# Antibody swaps against Cyclin-like domain-containing protein

The target, Cyclin-like domain-containing protein (residues unprefixed): MEKKKPKLSWPCWYYDKADLKKTPSLADGVPAETEARYRREGPRFIFDMGTRLGLHHDTIATAIVFFHRFYMFHSFKLFPRHITATCCLFLAGKVEETPKKCKDLIKVARG

The starting antibody Fv (heavy chain H:, light chain L:, each numbered sequentially): VH: EVQLVESGGGLVQPGGSLRLSCAASGFTISKYTMDWVRQAPGKGLEWVADVEEDDGKIIYNQRFKGRFTLSVDRSKNTLYLQMNSLRAEDTAVYYCARALRYDSALEYWGQGTLVTVSS VL: DIQMTQSPSSLSASVGDRVTITCKASQDIGYELAWYQQKPGKAPKLLIYSVSNLATGVPSRFSGSGSGTDFTLTISSLQPEDFATYYCQQLYSSPLTFGQGTKVEIK

Predicted starting complex, target first:
Amino acid sequence: MEKKKPKLSWPCWYYDKADLKKTPSLADGVPAETEARYRREGPRFIFDMGTRLGLHHDTIATAIVFFHRFYMFHSFKLFPRHITATCCLFLAGKVEETPKKCKDLIKVARG
Amino acid sequence: EVQLVESGGGLVQPGGSLRLSCAASGFTISKYTMDWVRQAPGKGLEWVADVEEDDGKIIYNQRFKGRFTLSVDRSKNTLYLQMNSLRAEDTAVYYCARALRYDSALEYWGQGTLVTVSS
Amino acid sequence: DIQMTQSPSSLSASVGDRVTITCKASQDIGYELAWYQQKPGKAPKLLIYSVSNLATGVPSRFSGSGSGTDFTLTISSLQPEDFATYYCQQLYSSPLTFGQGTKVEIK
Repeated sequence: MEKKKPKLSWPCWYYDKADLKKTPSLADGVPAETEARYRREGPRFIFDMGTRLGLHHDTIATAIVFFHRFYMFHSFKLFPRHITATCCLFLAGKVEETPKKCKDLIKVARG
Repeated sequence: EVQLVESGGGLVQPGGSLRLSCAASGFTISKYTMDWVRQAPGKGLEWVADVEEDDGKIIYNQRFKGRFTLSVDRSKNTLYLQMNSLRAEDTAVYYCARALRYDSALEYWGQGTLVTVSS
Repeated sequence: DIQMTQSPSSLSASVGDRVTITCKASQDIGYELAWYQQKPGKAPKLLIYSVSNLATGVPSRFSGSGSGTDFTLTISSLQPEDFATYYCQQLYSSPLTFGQGTKVEIK
């Protein structure tokens, strides 16, 4: 059994306010004000850590998007916010590091 | 060198009022969640209230709502606790504290100021 | 309100002993638990946050574990400066309640 799989599918890039009223955390019994606090703390952690690491603002923004999307499908009670934030920052760094490599791979595969 | 210095404690009669001050230095007070915590003589710790750094929202322990008011003066880098309608059971050392930047746990504490409420 | 119950309320121990203090929450608080040390006449000092993260400057003989409702603070080899009262605090939901304290005394 795999307990911490990455997201298998991504819905639309944007979530409306109705989606925020039906999160896995709320279903898991996390109080709404506690989830709101967590959704502020995670991005703050990502921003501060990304800035200290000298990462580009685009990479930091990508990590914050990853963080919010993750918690539309997973509960804060099961996945501690600081760990997820660190993983999101790492993943965003790998995405920014590899865009050229992805383009090169696609060109070779079609040639 | 983060420092928190509480002041304004003293002896007050039941029904009276006091305003406690917490002067912060070494950091900008509005960028951190700040708390008041009290401790009656010989007893444990009791959370009173906090003000969140993000939106300045103030959350009170329901036991004190209506009698205690927390405020921040950014120009003086100072946290206040206005205490009204004081009772003997409010006798305690009052601490101000600063939370960690990414957690609500209280990293820095002042040395406290004693409030004594007695007839 | 979430009630935090510490055990034991007091204990006597010798320098070098392994000391274990427990904290039980009245409901599931996830990982939102901190531990504080307080010496007489002094303000509390943060030891551990989020169950197991040592605060800056805290010796590695202190460790924390647990999740949900049951949490433990462990001092692996008690030192003379560790005789104090220890408090847990839940940070899951307001009011951010403390345990009643555990006094660690010299045997």

Every structure and every shift in binding described here comes from computation, with nothing measured in a laboratory.

## Charged positions in the binding loops

Problem: What happens with H:R101→E, in CDR-H3?

Solution: The design is less likely to bind, by the model, so the starting design remains the parent sequence. The arginine lies against target R44, hydrogen-bonds to it through the backbone and forms a salt bridge with D48. Glutamate only grazes R44, and neighbouring H:Y102 loses its hydrogen bond to D48. An acid probably sits poorly so near the negative D48.

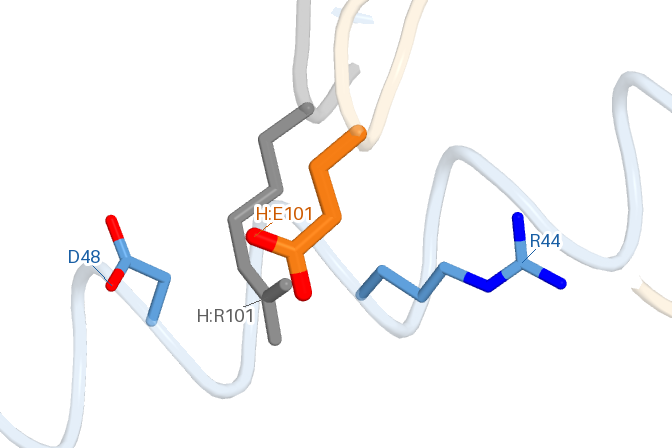
H:R101→E beside R44 and D48, with the old side chain gray, the new one orange and target residues blue. The close-ups each come from a single predicted structure, whose polar contacts are dashed; the discussion ignores those that don't recur across predictions.

Problem: How does L:E32→L, in CDR-L1, fare?

Solution: It brings a large predicted loss and is dropped. The glutamate pairs with target R81 and both touches and hydrogen-bonds to Y38. Leucine can supply neither the charge nor the hydrogen bond, a plausible cause, although the new complex is too uncertain to inspect.

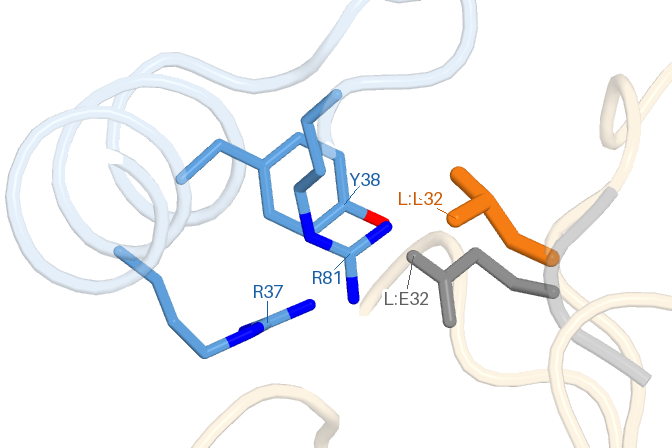
L:E32→L with target R37, Y38 and R81.

Problem: What does H:D54→E do in CDR-H2?

Solution: Predicted binding is about level, and the parent sequence stays. Aspartate rests on target R40 in a salt bridge, whereas the longer glutamate finds no lasting contact. That bridge appears dispensable, perhaps because H:E52 also pairs with R40.

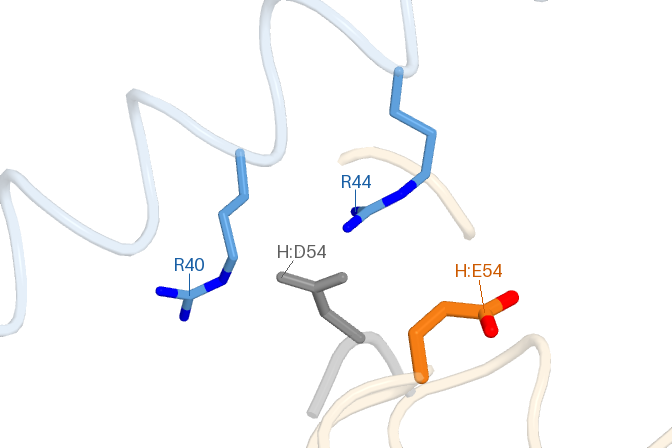
H:D54→E with target R40 and R44.

Problem: What follows from H:R101→W, in CDR-H3?

Solution: The result is a predicted gain, and this design becomes the parent sequence. Tryptophan gives up the salt bridge to target D48 but keeps the packing and backbone hydrogen bond with R44, and adds contact with F47. Its broad ring may be worth more here than a charge pair.

Elsewhere, H:E53 replaces H:E52 as a partner of R40, and L:E32 gains a bridge to R37. H:D103 comes near the like-charged E41, H:Y102 loses its hydrogen bond to D48, and L:D28 stops leaning on K77.

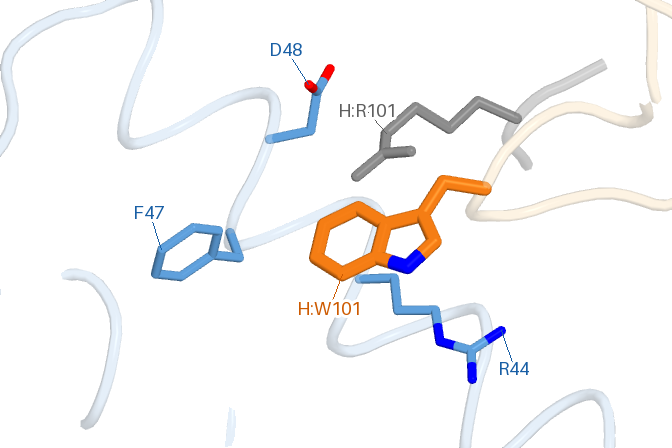
H:R101→W with target R44, F47 and D48.

## CDR-L3, the heavy-chain aspartates and the framework

Problem: Does L:Y92→F, in CDR-L3, change anything?

Solution: The prediction hardly moves, and the swap is not kept. In this parent sequence, tyrosine only brushes target G29 and P31. Phenylalanine settles against V30, P31 and K77, with a backbone hydrogen bond to T34. H:E52 and H:S104 also gain contacts, while L:E32 loses its hydrogen bond to Y38. The fuller contacts do not explain the flat result.

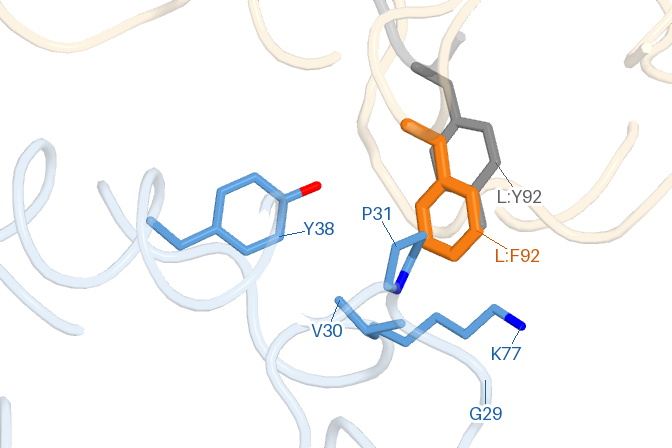
L:Y92→F with target G29, V30, P31, Y38 and K77.

Problem: What comes of H:D103→E, in CDR-H3?

Solution: By the model, binding becomes far less likely, and the parent sequence stands. Aspartate bridges to target R81 and touches H82, despite the nearby acid E41. Glutamate merely skims H82, and the antibody shifts on the target. Some polar contacts form elsewhere, but H:W101 leaves F47, and the bridges from H:E53 to R40 and L:E32 to R37 break. The site seems to have little tolerance for an extra methylene group.

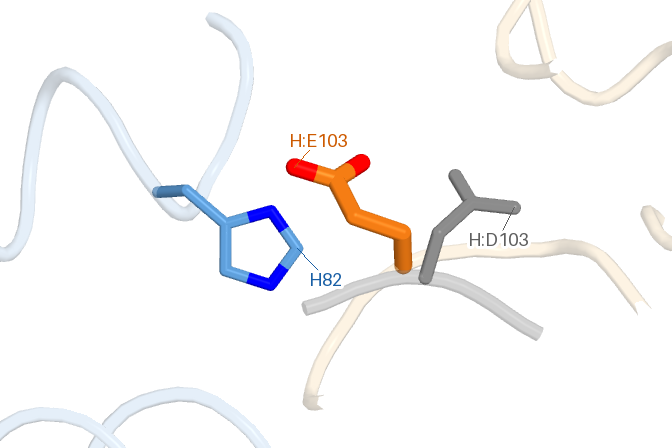
H:D103→E near target H82, with the old binder laid onto the new pose.

Problem: How do H:D54→W in CDR-H2 and L:Y49→L in the framework fare together?

Solution: This step gives a predicted loss, and neither swap is carried forward. Tryptophan still lies on target R40 but cannot form a salt bridge, and H:E53 loses its bridge to R40 too. L:Y49 rests against F45 and H82, whereas leucine scarcely reaches H82. New contacts from H:D103, L:D28 and L:L91 evidently do not compensate, and the blame cannot be divided between the swaps.

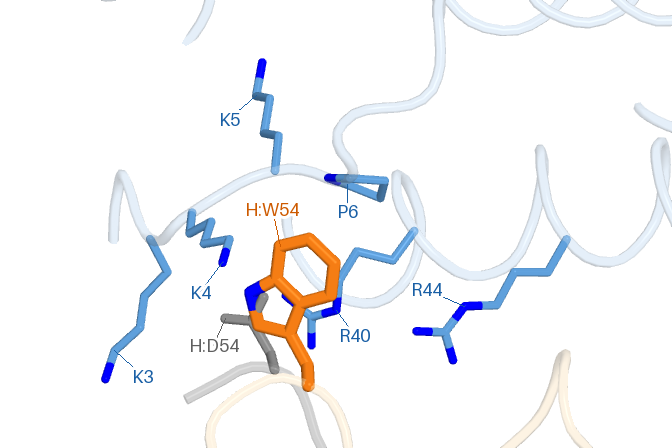
H:D54→W with target R40, R44 and the stretch from K3 to P6.

Problem: What about H:D54→Y on its own?

Solution: The model finds binding about as likely as before, so aspartate stays. Tyrosine preserves the packing on target R40, while the bridges to that arginine from H:D54 and H:E53 disappear. This again suggests that a salt bridge from this position is optional.

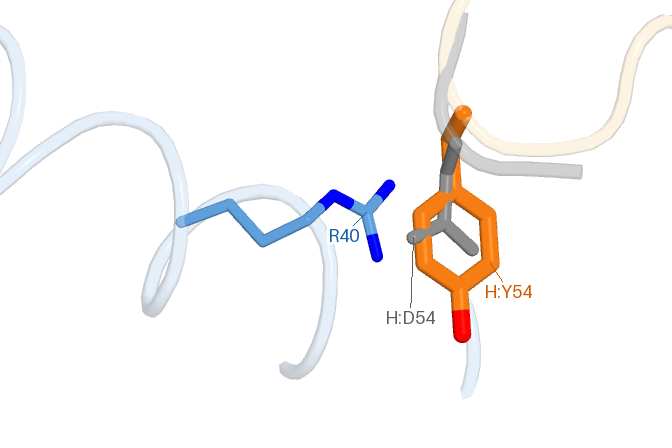
H:D54→Y beside target R40.

## The middle of CDR-H3

Problem: What is the effect of H:D103→N?

Solution: A large predicted loss rules it out. Asparagine is close to aspartate in size but lacks the charge that pairs with target R81, and the model cannot place the antibody reliably. Taken with the glutamate result, this suggests that the position needs both a negative charge and a short reach, even with E41 close by.

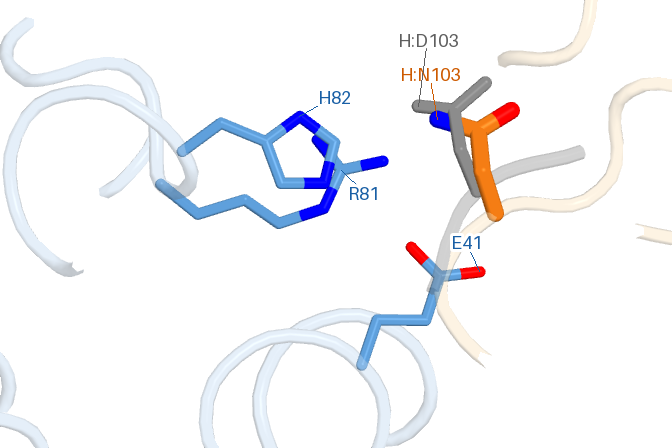
H:D103→N with target E41, R81 and H82.

Problem: How does the design respond to H:Y102→Q?

Solution: It is much less likely to bind, by the model, and tyrosine is retained. The tyrosine lies across target R44, F45 and D48 on a helix, and makes a backbone hydrogen bond with H82. Glutamine yields no dependable arrangement, possibly because it lacks the ring's flat packing surface.

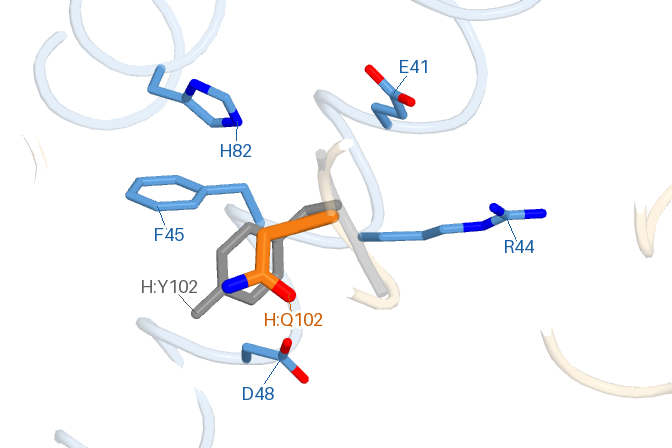
H:Y102→Q with target E41, R44, F45, D48 and H82.

Problem: And H:Y102→K?

Solution: This too is a large predicted loss, leaving the parent sequence unchanged. Lysine could in principle pair with target D48, yet no trustworthy complex emerges. A flexible, positive chain is apparently no substitute for the ring against R44, F45 and D48.

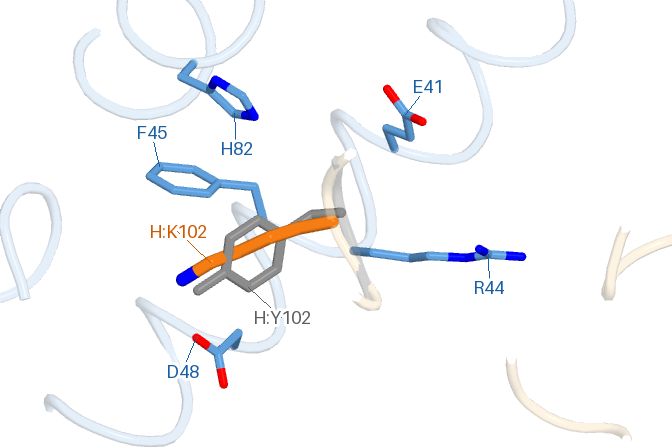
H:Y102→K with target E41, R44, F45, D48 and H82.

## The light-chain loops and the CDR-H3 aromatics

Problem: Where does L:L91→G, in CDR-L3, lead?

Solution: The model rates the design more likely to bind, making it the new parent sequence. Leucine has only a glancing contact with target R37, while glycine makes a backbone hydrogen bond to it. L:Y92 gains packing on P31 and a hydrogen bond to the G29 backbone, and L:D28 returns to K77, though H:S104 loses its hydrogen bond to R37. Removing the side chain may let the loop settle closer.

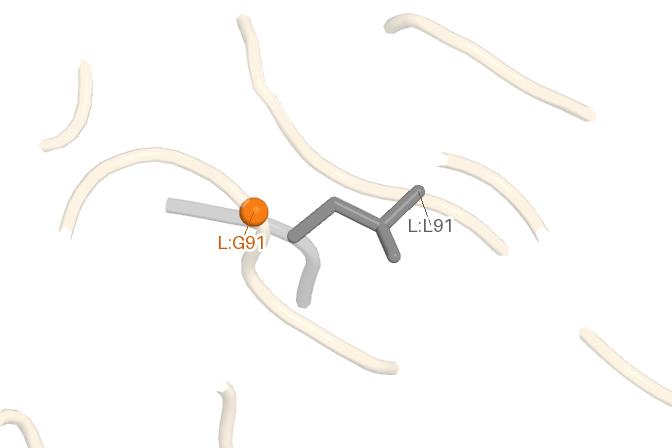
L:L91→G, with no target residue near enough to be drawn.

Problem: What happens when H:Y102→R in CDR-H3 joins L:L54→D in CDR-L2?

Solution: The predicted loss is large, and both swaps are discarded. In the parent sequence, H:Y102 touches target E41, R44, F45 and D48, while L:L54 only just reaches R110. The variant's placement is unresolved. Earlier steps make the missing tyrosine the likelier cause, but this one cannot separate the two.

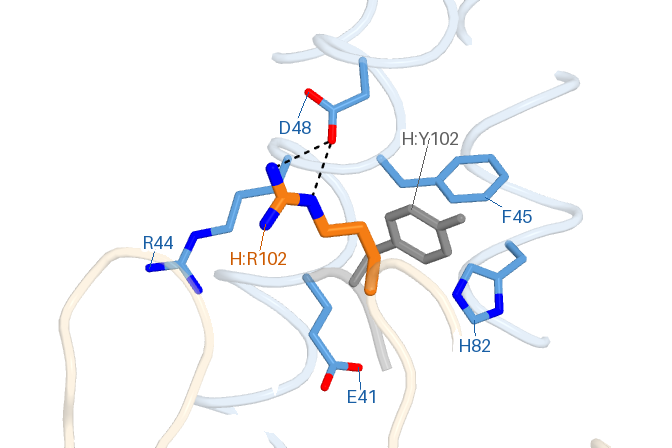
H:Y102→R with target E41, R44, F45, D48 and H82.

Problem: What does H:W101→L do in CDR-H3?

Solution: Binding is less likely, by the model, so tryptophan stays. Leucine holds the backbone hydrogen bond to target R44 but loses the packing on R44 and F47. H:Y102 picks up hydrogen bonds to D48 and R81, apparently too little to compensate. The site seems to favor a broad ring over a smaller hydrophobic group.

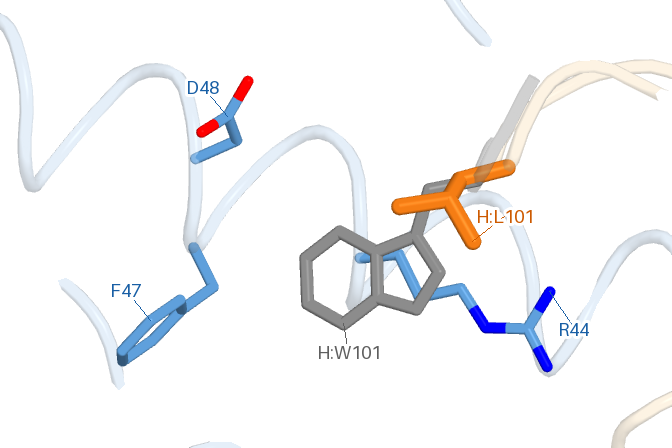
H:W101→L with target R44, F47 and D48.

Problem: How do L:G91→N and L:Y92→F fare together in CDR-L3?

Solution: They produce a predicted gain, and both enter the parent sequence. Asparagine keeps the backbone hydrogen bond to target R37. Phenylalanine keeps the packing on V30, P31 and K77 and the backbone bond to T34, but sheds tyrosine's hydrogen bonds to G29 and K77. H:S104 adds a backbone hydrogen bond with E41.

These contacts do not clearly explain the gain. L:Y92→F was neutral in an earlier parent sequence, and L:G91→N is untested alone, so neither can take the credit.

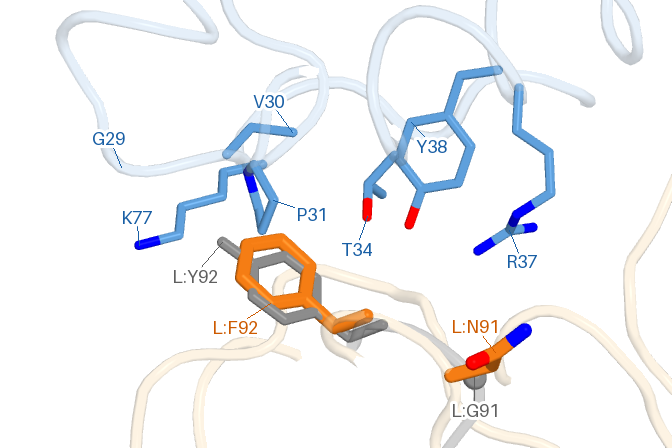
L:G91→N and L:Y92→F with target G29, V30, P31, T34, R37, Y38 and K77.

Problem: What results from L:G30→D with L:E32→W, in CDR-L1?

Solution: The pair is far less likely to bind, by the model, and is set aside. L:G30 hardly meets target K77, whereas L:E32 bridges R37 and R81 and hydrogen-bonds to Y38. The variant has no reliable structure to compare. Losing the glutamate is a plausible cause, given the earlier leucine result, though the added aspartate may contribute.

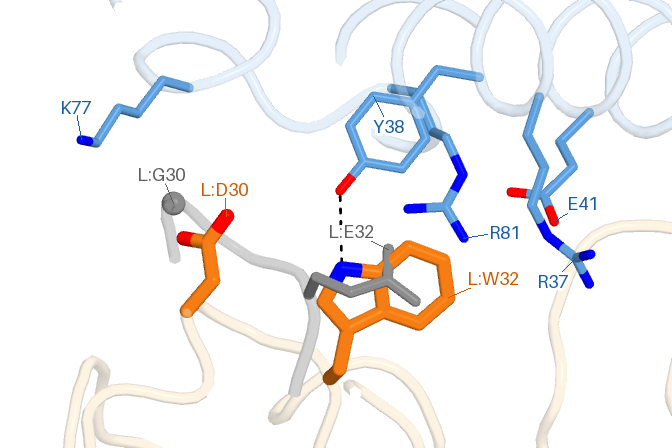
L:G30→D and L:E32→W with target R37, Y38, E41, K77 and R81.

## The whole interface

The best design carries H:R101→W, L:L91→N and L:Y92→F, a large predicted gain over the start, and its interface is modelled with confidence.

Its sequence: VH: EVQLVESGGGLVQPGGSLRLSCAASGFTISKYTMDWVRQAPGKGLEWVADVEEDDGKIIYNQRFKGRFTLSVDRSKNTLYLQMNSLRAEDTAVYYCARALWYDSALEYWGQGTLVTVSS VL: DIQMTQSPSSLSASVGDRVTITCKASQDIGYELAWYQQKPGKAPKLLIYSVSNLATGVPSRFSGSGSGTDFTLTISSLQPEDFATYYCQQNFSSPLTFGQGTKVEIK

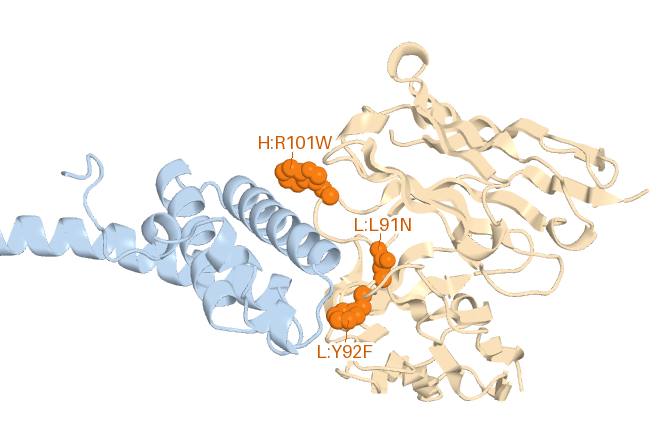
The final complex, with the target pale blue, the binder pale orange and side chains that differ from the start as orange spheres.

The predictions favor aromatic rings against the target helix bearing R44, F45, F47 and D48: tryptophan at H:101 and tyrosine at H:102. They also favor well-placed acids, with a short aspartate at H:103 facing R81 and a glutamate at L:32 meeting R37, Y38 and R81.

In CDR-L3, the preferred combination is asparagine at L:91, with its backbone bond to R37, and phenylalanine at L:92 against V30, P31 and K77. The CDR-H2 acids meet R40 and R44, but H:54 is forgiving, accepting glutamate or tyrosine with little predicted change.

The predictions argue against glutamate or leucine at H:101, flexible polar or positive chains at H:102, lengthening or neutralizing H:D103, and hydrophobic replacements for L:E32.